The target is an HTH arsR-type domain-containing protein from Hyphomicrobiales: MTSQPSSGETSSGPPSPGQDFTGRDITVLAGQARKASDVLKALSHETRLLILWLLSENEKSVSELEELLALPQAAVSQQLARLRLDHLVSTRREGRIIHYSITNPEVSAVVTSLYDLLCGTADQES

The starting minibinder is: PSPKFRKKFRKRLRKEIKKFIKILKKKDGKIAEQFAKIFEGIPPDDEEMLKALLIMAMATILALQ

Backbone model:
């Protein structure tokens, strides 16, 4: 039944102007805002940022991170678990050793840039 | 900080924003277009807005993982 002669009419037409001209923007922006807030909270922790920066160089085990950061295993493991839940790091098993790495090059680019922004400001004092 | 460092810092912020807008375009052209529009409207010396846009672009990329 081709319903063009529907008496109701109500066109398929009018997406509300502000809501549909960028339809994806409103719904996507709301979802992105919540996710962005969660990511910003995850990145607002100094130890997590340091771990991400170290991993952007190459993959590392928990023991290597403990040594580099001078932190106990429990502290490092806790932050790695959070980073893994946020999809910022991935794991690779080699025997008894678990290696952590940045999930992909896009995350690595963000991590490197963010560290530069934060630490470059501190390092540039005259 | 010296004016030389501030000018260099703003140049670096703009370079990074362009880089991440390109990454966003590969993931979602509509979102990337919105970031590009905002970027065009930021005065070149408005460091706080440049920093805010850069951080939002980076967070958006991570959220689209």
């Amino acid at each position: 039944m081709t319903s063009q002669p529907s008496s109701g009419e109500t066109s398929s037409g009018p997406p509300s102007p502000g809501q549909d001209f960028t339809g994806r923007d409103i719904t996507v922006l709301a979802g992105q805002a919540r996710k962005a807030s969660d990511v910003l909270k995850a990145l607002s922790h100094e130890t997590r940022l340091l771990i991400l920066w170290l991993l952007s160089e190459n993959e590392k085990s928990v023991s290597e991170l403990e040594e580099l950061l001078a932190l106990p295993q429990a502290a490092v493991s806790q932050q790695l678990a959070r980073l893994r839940l946020d999809h910022l790091v991935s794991t690779r098993r080699e025997g008894r050793i678990i290696h952590y790495s940045i999930t992909n090059p896009e995350v690595s680019a963000v991590v490197t840039s963010l560290y530069d922004l934060l630490c470059g400001t501190a390092d540039q004092e005259s | 900080p010296s004016p030389k460092f501030r000018k260099k810092f703003r140049k670096r912020l703009r370079k990074e924003i362009k880089k991440f807008i390109k990454i966003l375009k590969k993931k979602d052209g509509k979102i990337a277009e919105q970031f590009a529009k905002i970027f065009e409207g930021i005065p070149p010396d408005d460091e706080e807005m440049l920093k805010a846009l850069l951080i939002m672009a980076m967070a958006t990329i991570l959220a689209l993982q």

Every structure and binding effect here is predicted by computation; none is measured in an experiment.

Is a variant with methionine in place of the binder's Thr60 predicted to bind better than the start, which has no reliable pose on the target? No, the two are predicted to be comparable. This helix 3 mutation leaves the pose uncertain, and the start remains the baseline.

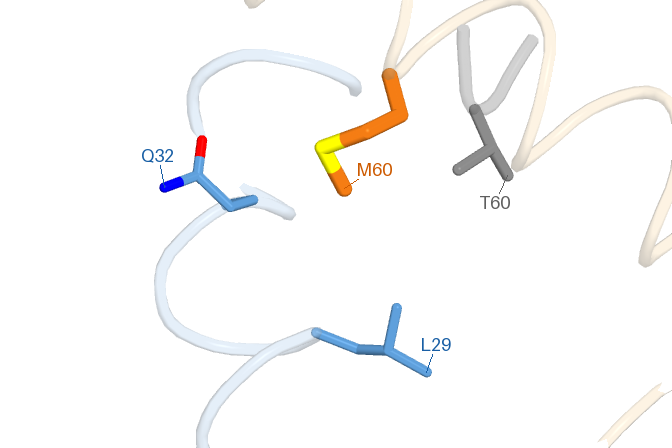
Methionine (new, orange) in place of Thr60 (old, gray), with target Leu29 and Gln32 (blue). The close-ups each come from a single predicted structure, whose polar contacts are dashed; only those that persist from model to model count as bonds in the text.

Still without defined contacts, would binding be better or worse with serine in place of Pro1, leucine in place of Phe20, glutamate in place of Lys30 and asparagine in place of Ala59? Worse, the prediction says. No dependable pose emerges to explain why, and the mutations are dropped.

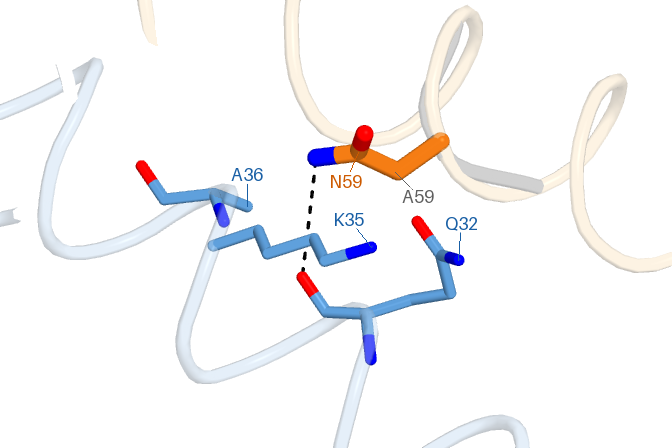
Asparagine in place of Ala59, with target Gln32, Lys35 and Ala36.

Are glutamate in place of Phe5, arginine in place of Lys11 and glutamate in place of Lys30 likely to harm binding? No, they are predicted to help, and this variant becomes the baseline. None touches the target steadily, so direct contacts do not explain the gain.

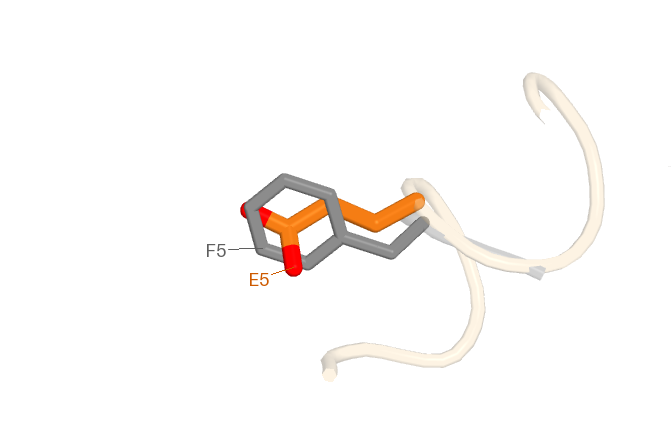
Glutamate in place of Phe5, with no target residue close enough to draw.

Binder Phe9 and Leu13 graze target Leu117, and binder Asp46 grazes target Phe21. The binder's Gln65 hydrogen-bonds to target Asn104 and rests on Val107. Is less affinity expected with leucine, alanine, glycine and glutamate in place of these four, respectively? Yes, far less, and the baseline stands. The pose becomes uncertain, perhaps through lost hydrophobic bulk or a disturbed hydrogen bond.

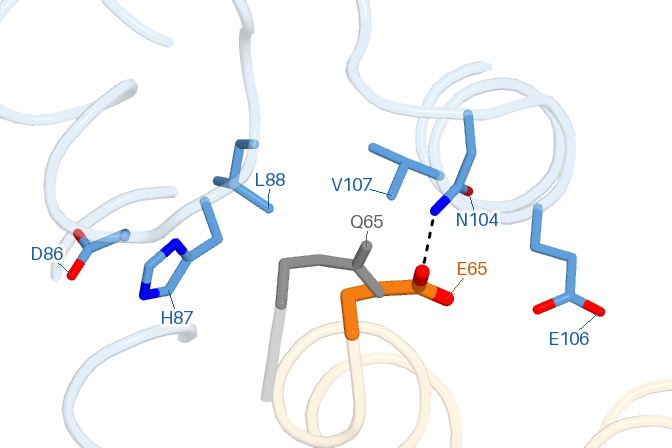
Glutamate in place of Gln65, with target His87, Asn104 and Val107.

Does histidine in place of Arg12, which has no lasting target contact, leave predicted binding better or worse? Better, and it is carried forward. Histidine makes no lasting contact either, leaving the improvement unexplained.

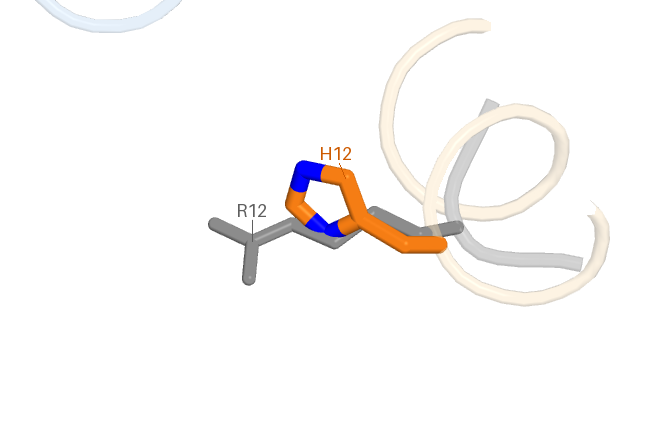
Histidine in place of Arg12, with no target residue near enough to show.

Binder Glu16 hydrogen-bonds to target Ser113, Met58 lies against target Val110, Ser113 and Leu114, and Thr60 brushes target Gln32. Is a variant with tyrosine, alanine and methionine in their respective places predicted to bind better? No, far worse, so it is discarded. It has no reliable pose; shortening Met58 may leave a hydrophobic gap, though that mutation is not isolated.

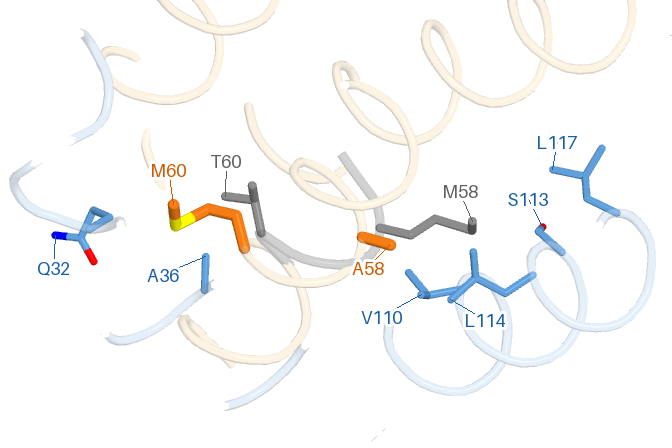
Alanine in place of Met58 and methionine in place of Thr60, with target Gln32, Val110 and Leu114.

Would binding be better or worse with tyrosine in place of that same Met58, plus isoleucine in place of Gln34, which skims target Val28? Much worse, as modelled, and neither is kept. The pose is again unresolved, possibly because a rigid ring cannot fit where flexible methionine does.

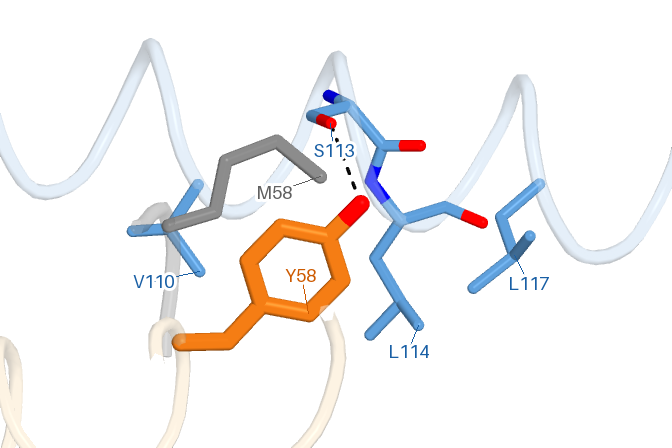
Tyrosine in place of Met58, with target Val110, Ser113 and Leu114.

Is leucine in place of Phe20, which presses from helix 1 onto target Ala109, Val110 and Ser113, likely to be harmful? Yes, the predicted harm is large, so Phe20 stays. This mutation alone unsettles the pose. Leucine is hydrophobic too, which suggests that the ring's size and flat shape matter.

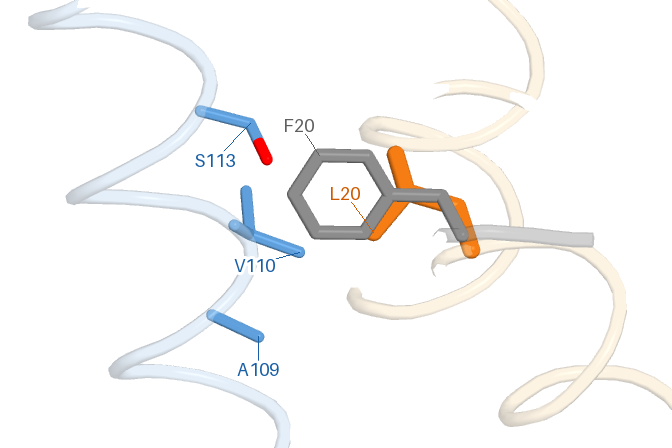
Leucine in place of Phe20, with target Ala109, Val110 and Ser113.

Binder Ile31 meets target Gln32, while binder Leu62 nestles among target Val39, Leu43, Leu88, Val107 and Val110. Does predicted affinity fall with isoleucine in place of Phe20, valine in place of Ile31 and tyrosine in place of both Gln34 and Leu62? Yes, steeply, and the baseline holds. No clear pose remains. Losing the Phe20 ring could suffice, and tyrosine may also crowd the pocket around position 62.

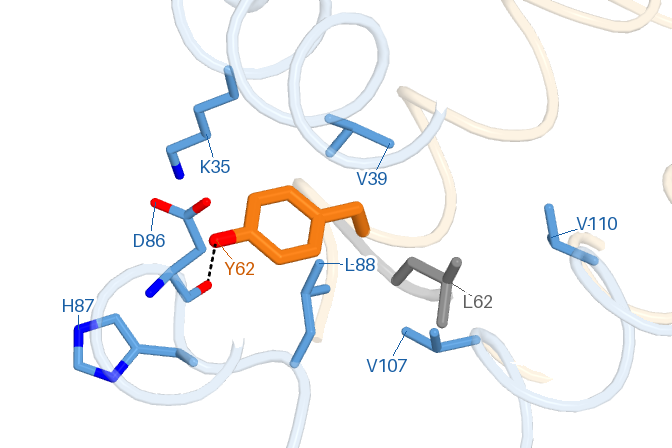
Tyrosine in place of Leu62, with target Val39, Leu88, Val107 and Val110.

Binder Ala59 rests on target Leu40, and Ala63 on target Lys35. Do isoleucine in place of Ala59, tyrosine in place of Leu62 and glutamate in place of Ala63 leave computed binding better or worse? Far worse, and all are dropped. The pose is uncertain; plausibly, this close-fitting face of helix 3 cannot take so much bulk and polarity.

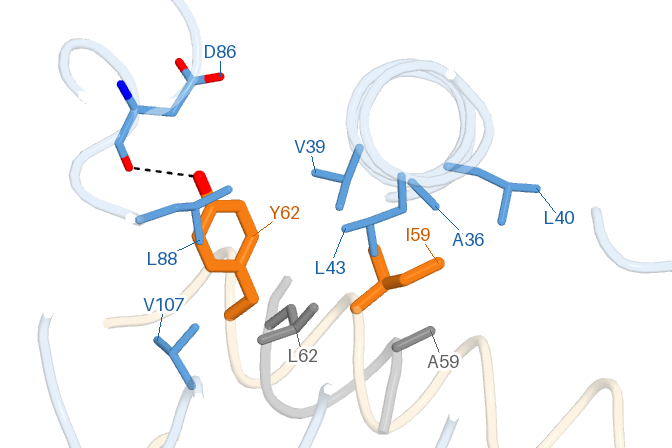
Tyrosine in place of Leu62 and isoleucine in place of Ala59, with target Val39, Leu40 and Leu43.

Binder His12 has no steady partner, Glu16 hydrogen-bonds to target Ser113, and Leu54 and Thr60 only brush target Leu117 and Gln32. Is a variant with lysine in place of His12, tyrosine in place of both Glu16 and Leu54, and methionine in place of Thr60 predicted to bind better? Yes, far better, and it becomes the baseline.

The pose shifts. Lys12 forms a salt bridge with target Asp116, Tyr16 hydrogen-bonds to the same carboxylate, and both lie against target Leu117. Tyr54 covers target Ser113, Leu114 and Leu117, hydrogen-bonding to the serine and the Leu114 backbone, while Met60 meets target Gln32. Elsewhere, binder Gln65 gains a hydrogen bond to the backbone of target His87, and binder Lys27 loses its salt bridge to target Glu106. Tyrosine probably suits this partly polar helix by offering both a ring and a hydroxyl. Tyr16 and Met60 also appear in the discarded Ala58 variant, so the accompanying mutations evidently matter.

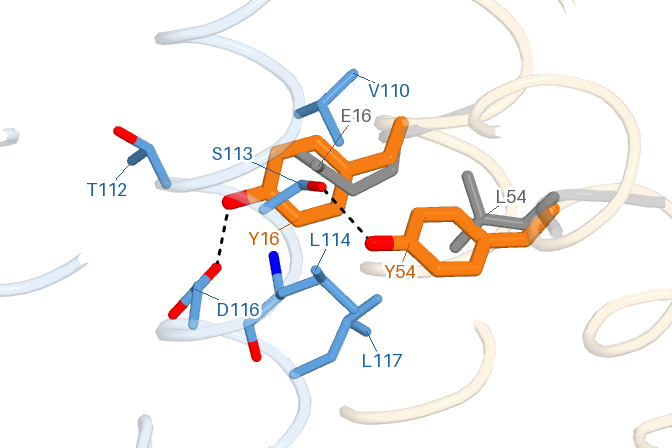
Tyrosine in place of both Leu54 and Glu16, with target Ser113, Leu114, Asp116 and Leu117.

Would binding be better or worse with valine in place of both Ile61, which touches target Glu106 and Val110, and Ala63, which touches target Lys35? Better, by prediction, and both are kept. Val61 retains those partners, and Val63 adds target Ala36. The pose shifts, moving binder Met58 from target Leu114 to Leu43, so the gain may reflect a better seating of helix 3.

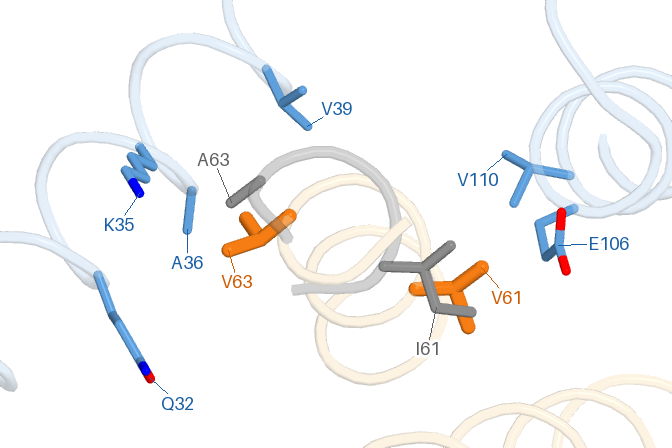
Valine in place of both Ala63 and Ile61, with target Lys35, Ala36, Glu106 and Val110.

Binder Lys12 pairs with target Asp116, Leu13 leans on target Leu117, and Phe20 covers target Ala109 and Val110. Are arginine, valine and serine in their respective places likely to be harmful? Yes, predicted binding suffers badly, and the baseline stays. No trustworthy pose survives, and the missing ring is again a likely contributor.

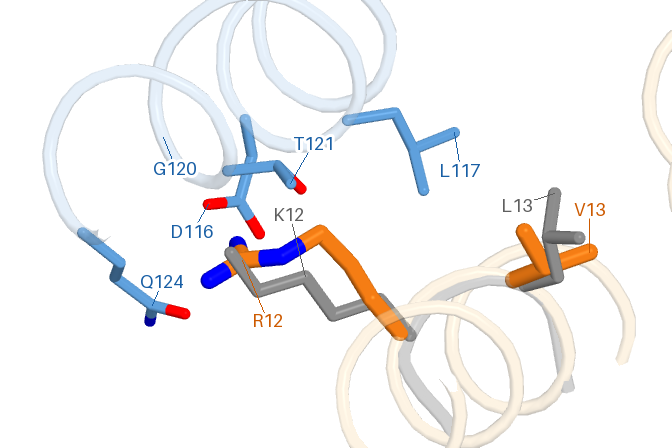
Arginine in place of Lys12 and valine in place of Leu13, with target Asp116 and Leu117.

Binder Phe9 now sits against target Leu117. Is less affinity expected with asparagine in its place, plus threonine, tyrosine and alanine in place of the helix 3 contacts Met58, Leu62 and Val63? Yes, much less, so none is adopted. The pose is unresolved, perhaps because several hydrophobic contacts turn more polar at once.

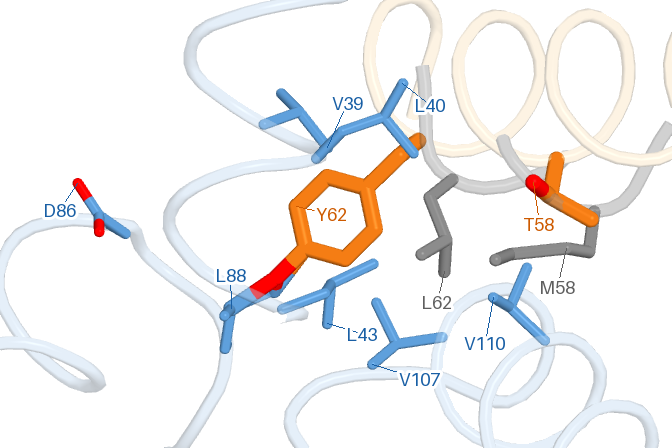
Tyrosine in place of Leu62 and threonine in place of Met58, with target Leu43, Leu88 and Val110.

Binder Lys19 grazes target Ala109, and Ile23 rests on target Glu106. Do arginine in place of both Lys12 and Lys19, tyrosine in place of Phe20 and leucine in place of Ile23 leave modelled binding better or worse? Worse, and they are set aside. Arg12 keeps the salt bridge to target Asp116 but loses lysine's hydrogen bond to its backbone, while Arg19 and Leu23 make little contact. Tyr20 touches target Val110 and hydrogen-bonds to Ser113; keeping a ring may be why a pose survives.

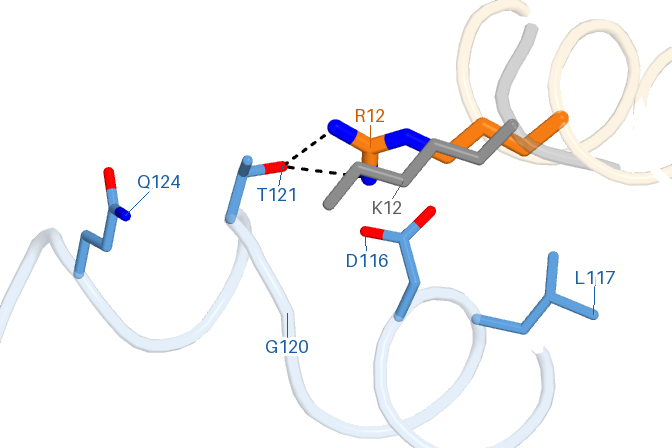
Arginine in place of Lys12, with target Asp116 and Leu117.

Is a variant with tyrosine in place of Lys15, another salt-bridge partner of target Asp116, predicted to bind better? No, about equally, so Lys15 remains. Tyrosine finds no steady contact. The lost bridge seems dispensable, perhaps because binder Lys12 and Tyr16 already engage that carboxylate.

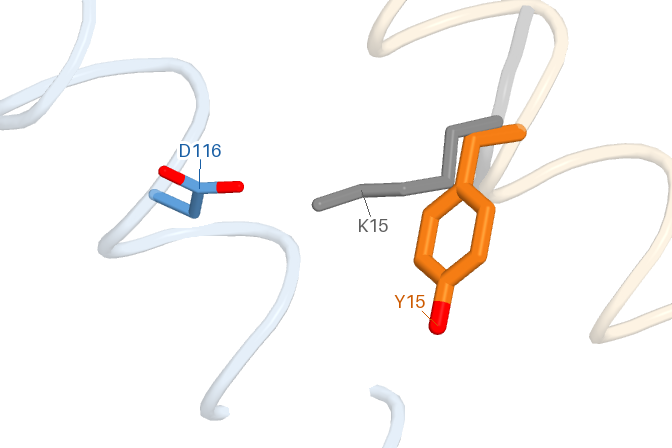
Tyrosine in place of Lys15, with target Asp116.

Binder Phe9 and Lys12 hold target Leu117 and Asp116, and Gln65 hydrogen-bonds to target His87 and Asn104. Would binding be better or worse with leucine in place of both Phe9 and Gln65, and tyrosine in place of Lys12? Far worse, as computed, and the baseline stands. Leu9 reaches target Thr121, Tyr12 spreads over target Asp116, Leu117, Gly120 and Thr121, and Leu65 meets target Glu106 and Val107. The new packing apparently cannot repay the lost salt bridge and hydrogen bonds.

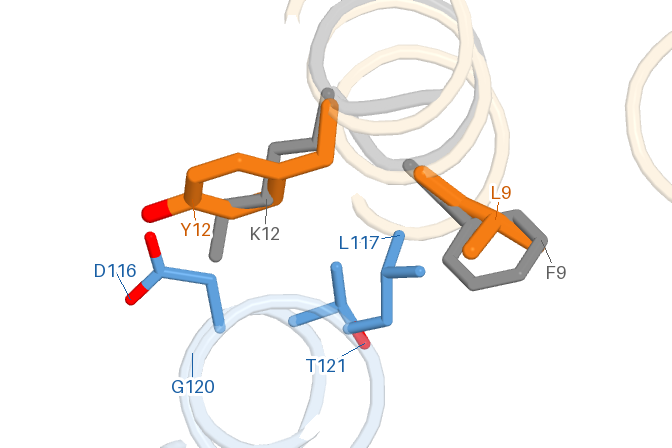
Tyrosine in place of Lys12 and leucine in place of Phe9, with target Asp116, Leu117 and Thr121.

The best design, predicted to bind far better than the start, carries Glu5, Arg11, Lys12, Tyr16, Glu30, Tyr54, Met60, Val61 and Val63: PSPKERKKFRRKLRKYIKKFIKILKKKDGEIAEQFAKIFEGIPPDDEEMLKALYIMAMAMVLVLQ

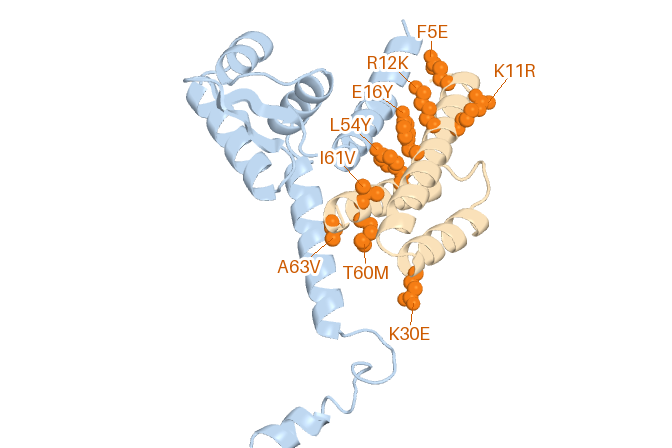
The final complex, with the target pale blue, the binder pale orange and mutated side chains as orange spheres.

What, then, does this target want? The predictions favor a fitted hydrophobic core: binder Phe20 over target Ala109 and Val110, Met58 against target Leu43 and Val110, and Leu62 in the neighboring pocket, flanked by the binder's compact Ala59, Val61 and Val63. They also favor binder Phe9 and Leu13 on target Leu117, and polar partners around the core: Lys12 and Tyr16 for target Asp116, Tyr54 for target Ser113 and the Leu114 backbone, and Gln65 for target Asn104 and the His87 backbone.

The clearest thing to avoid is losing the ring at binder position 20. On the weaker evidence of combined mutations, the predictions also disfavor replacing Met58, putting tyrosine at 62, and trading the polar contacts at 12 and 65 for packing alone.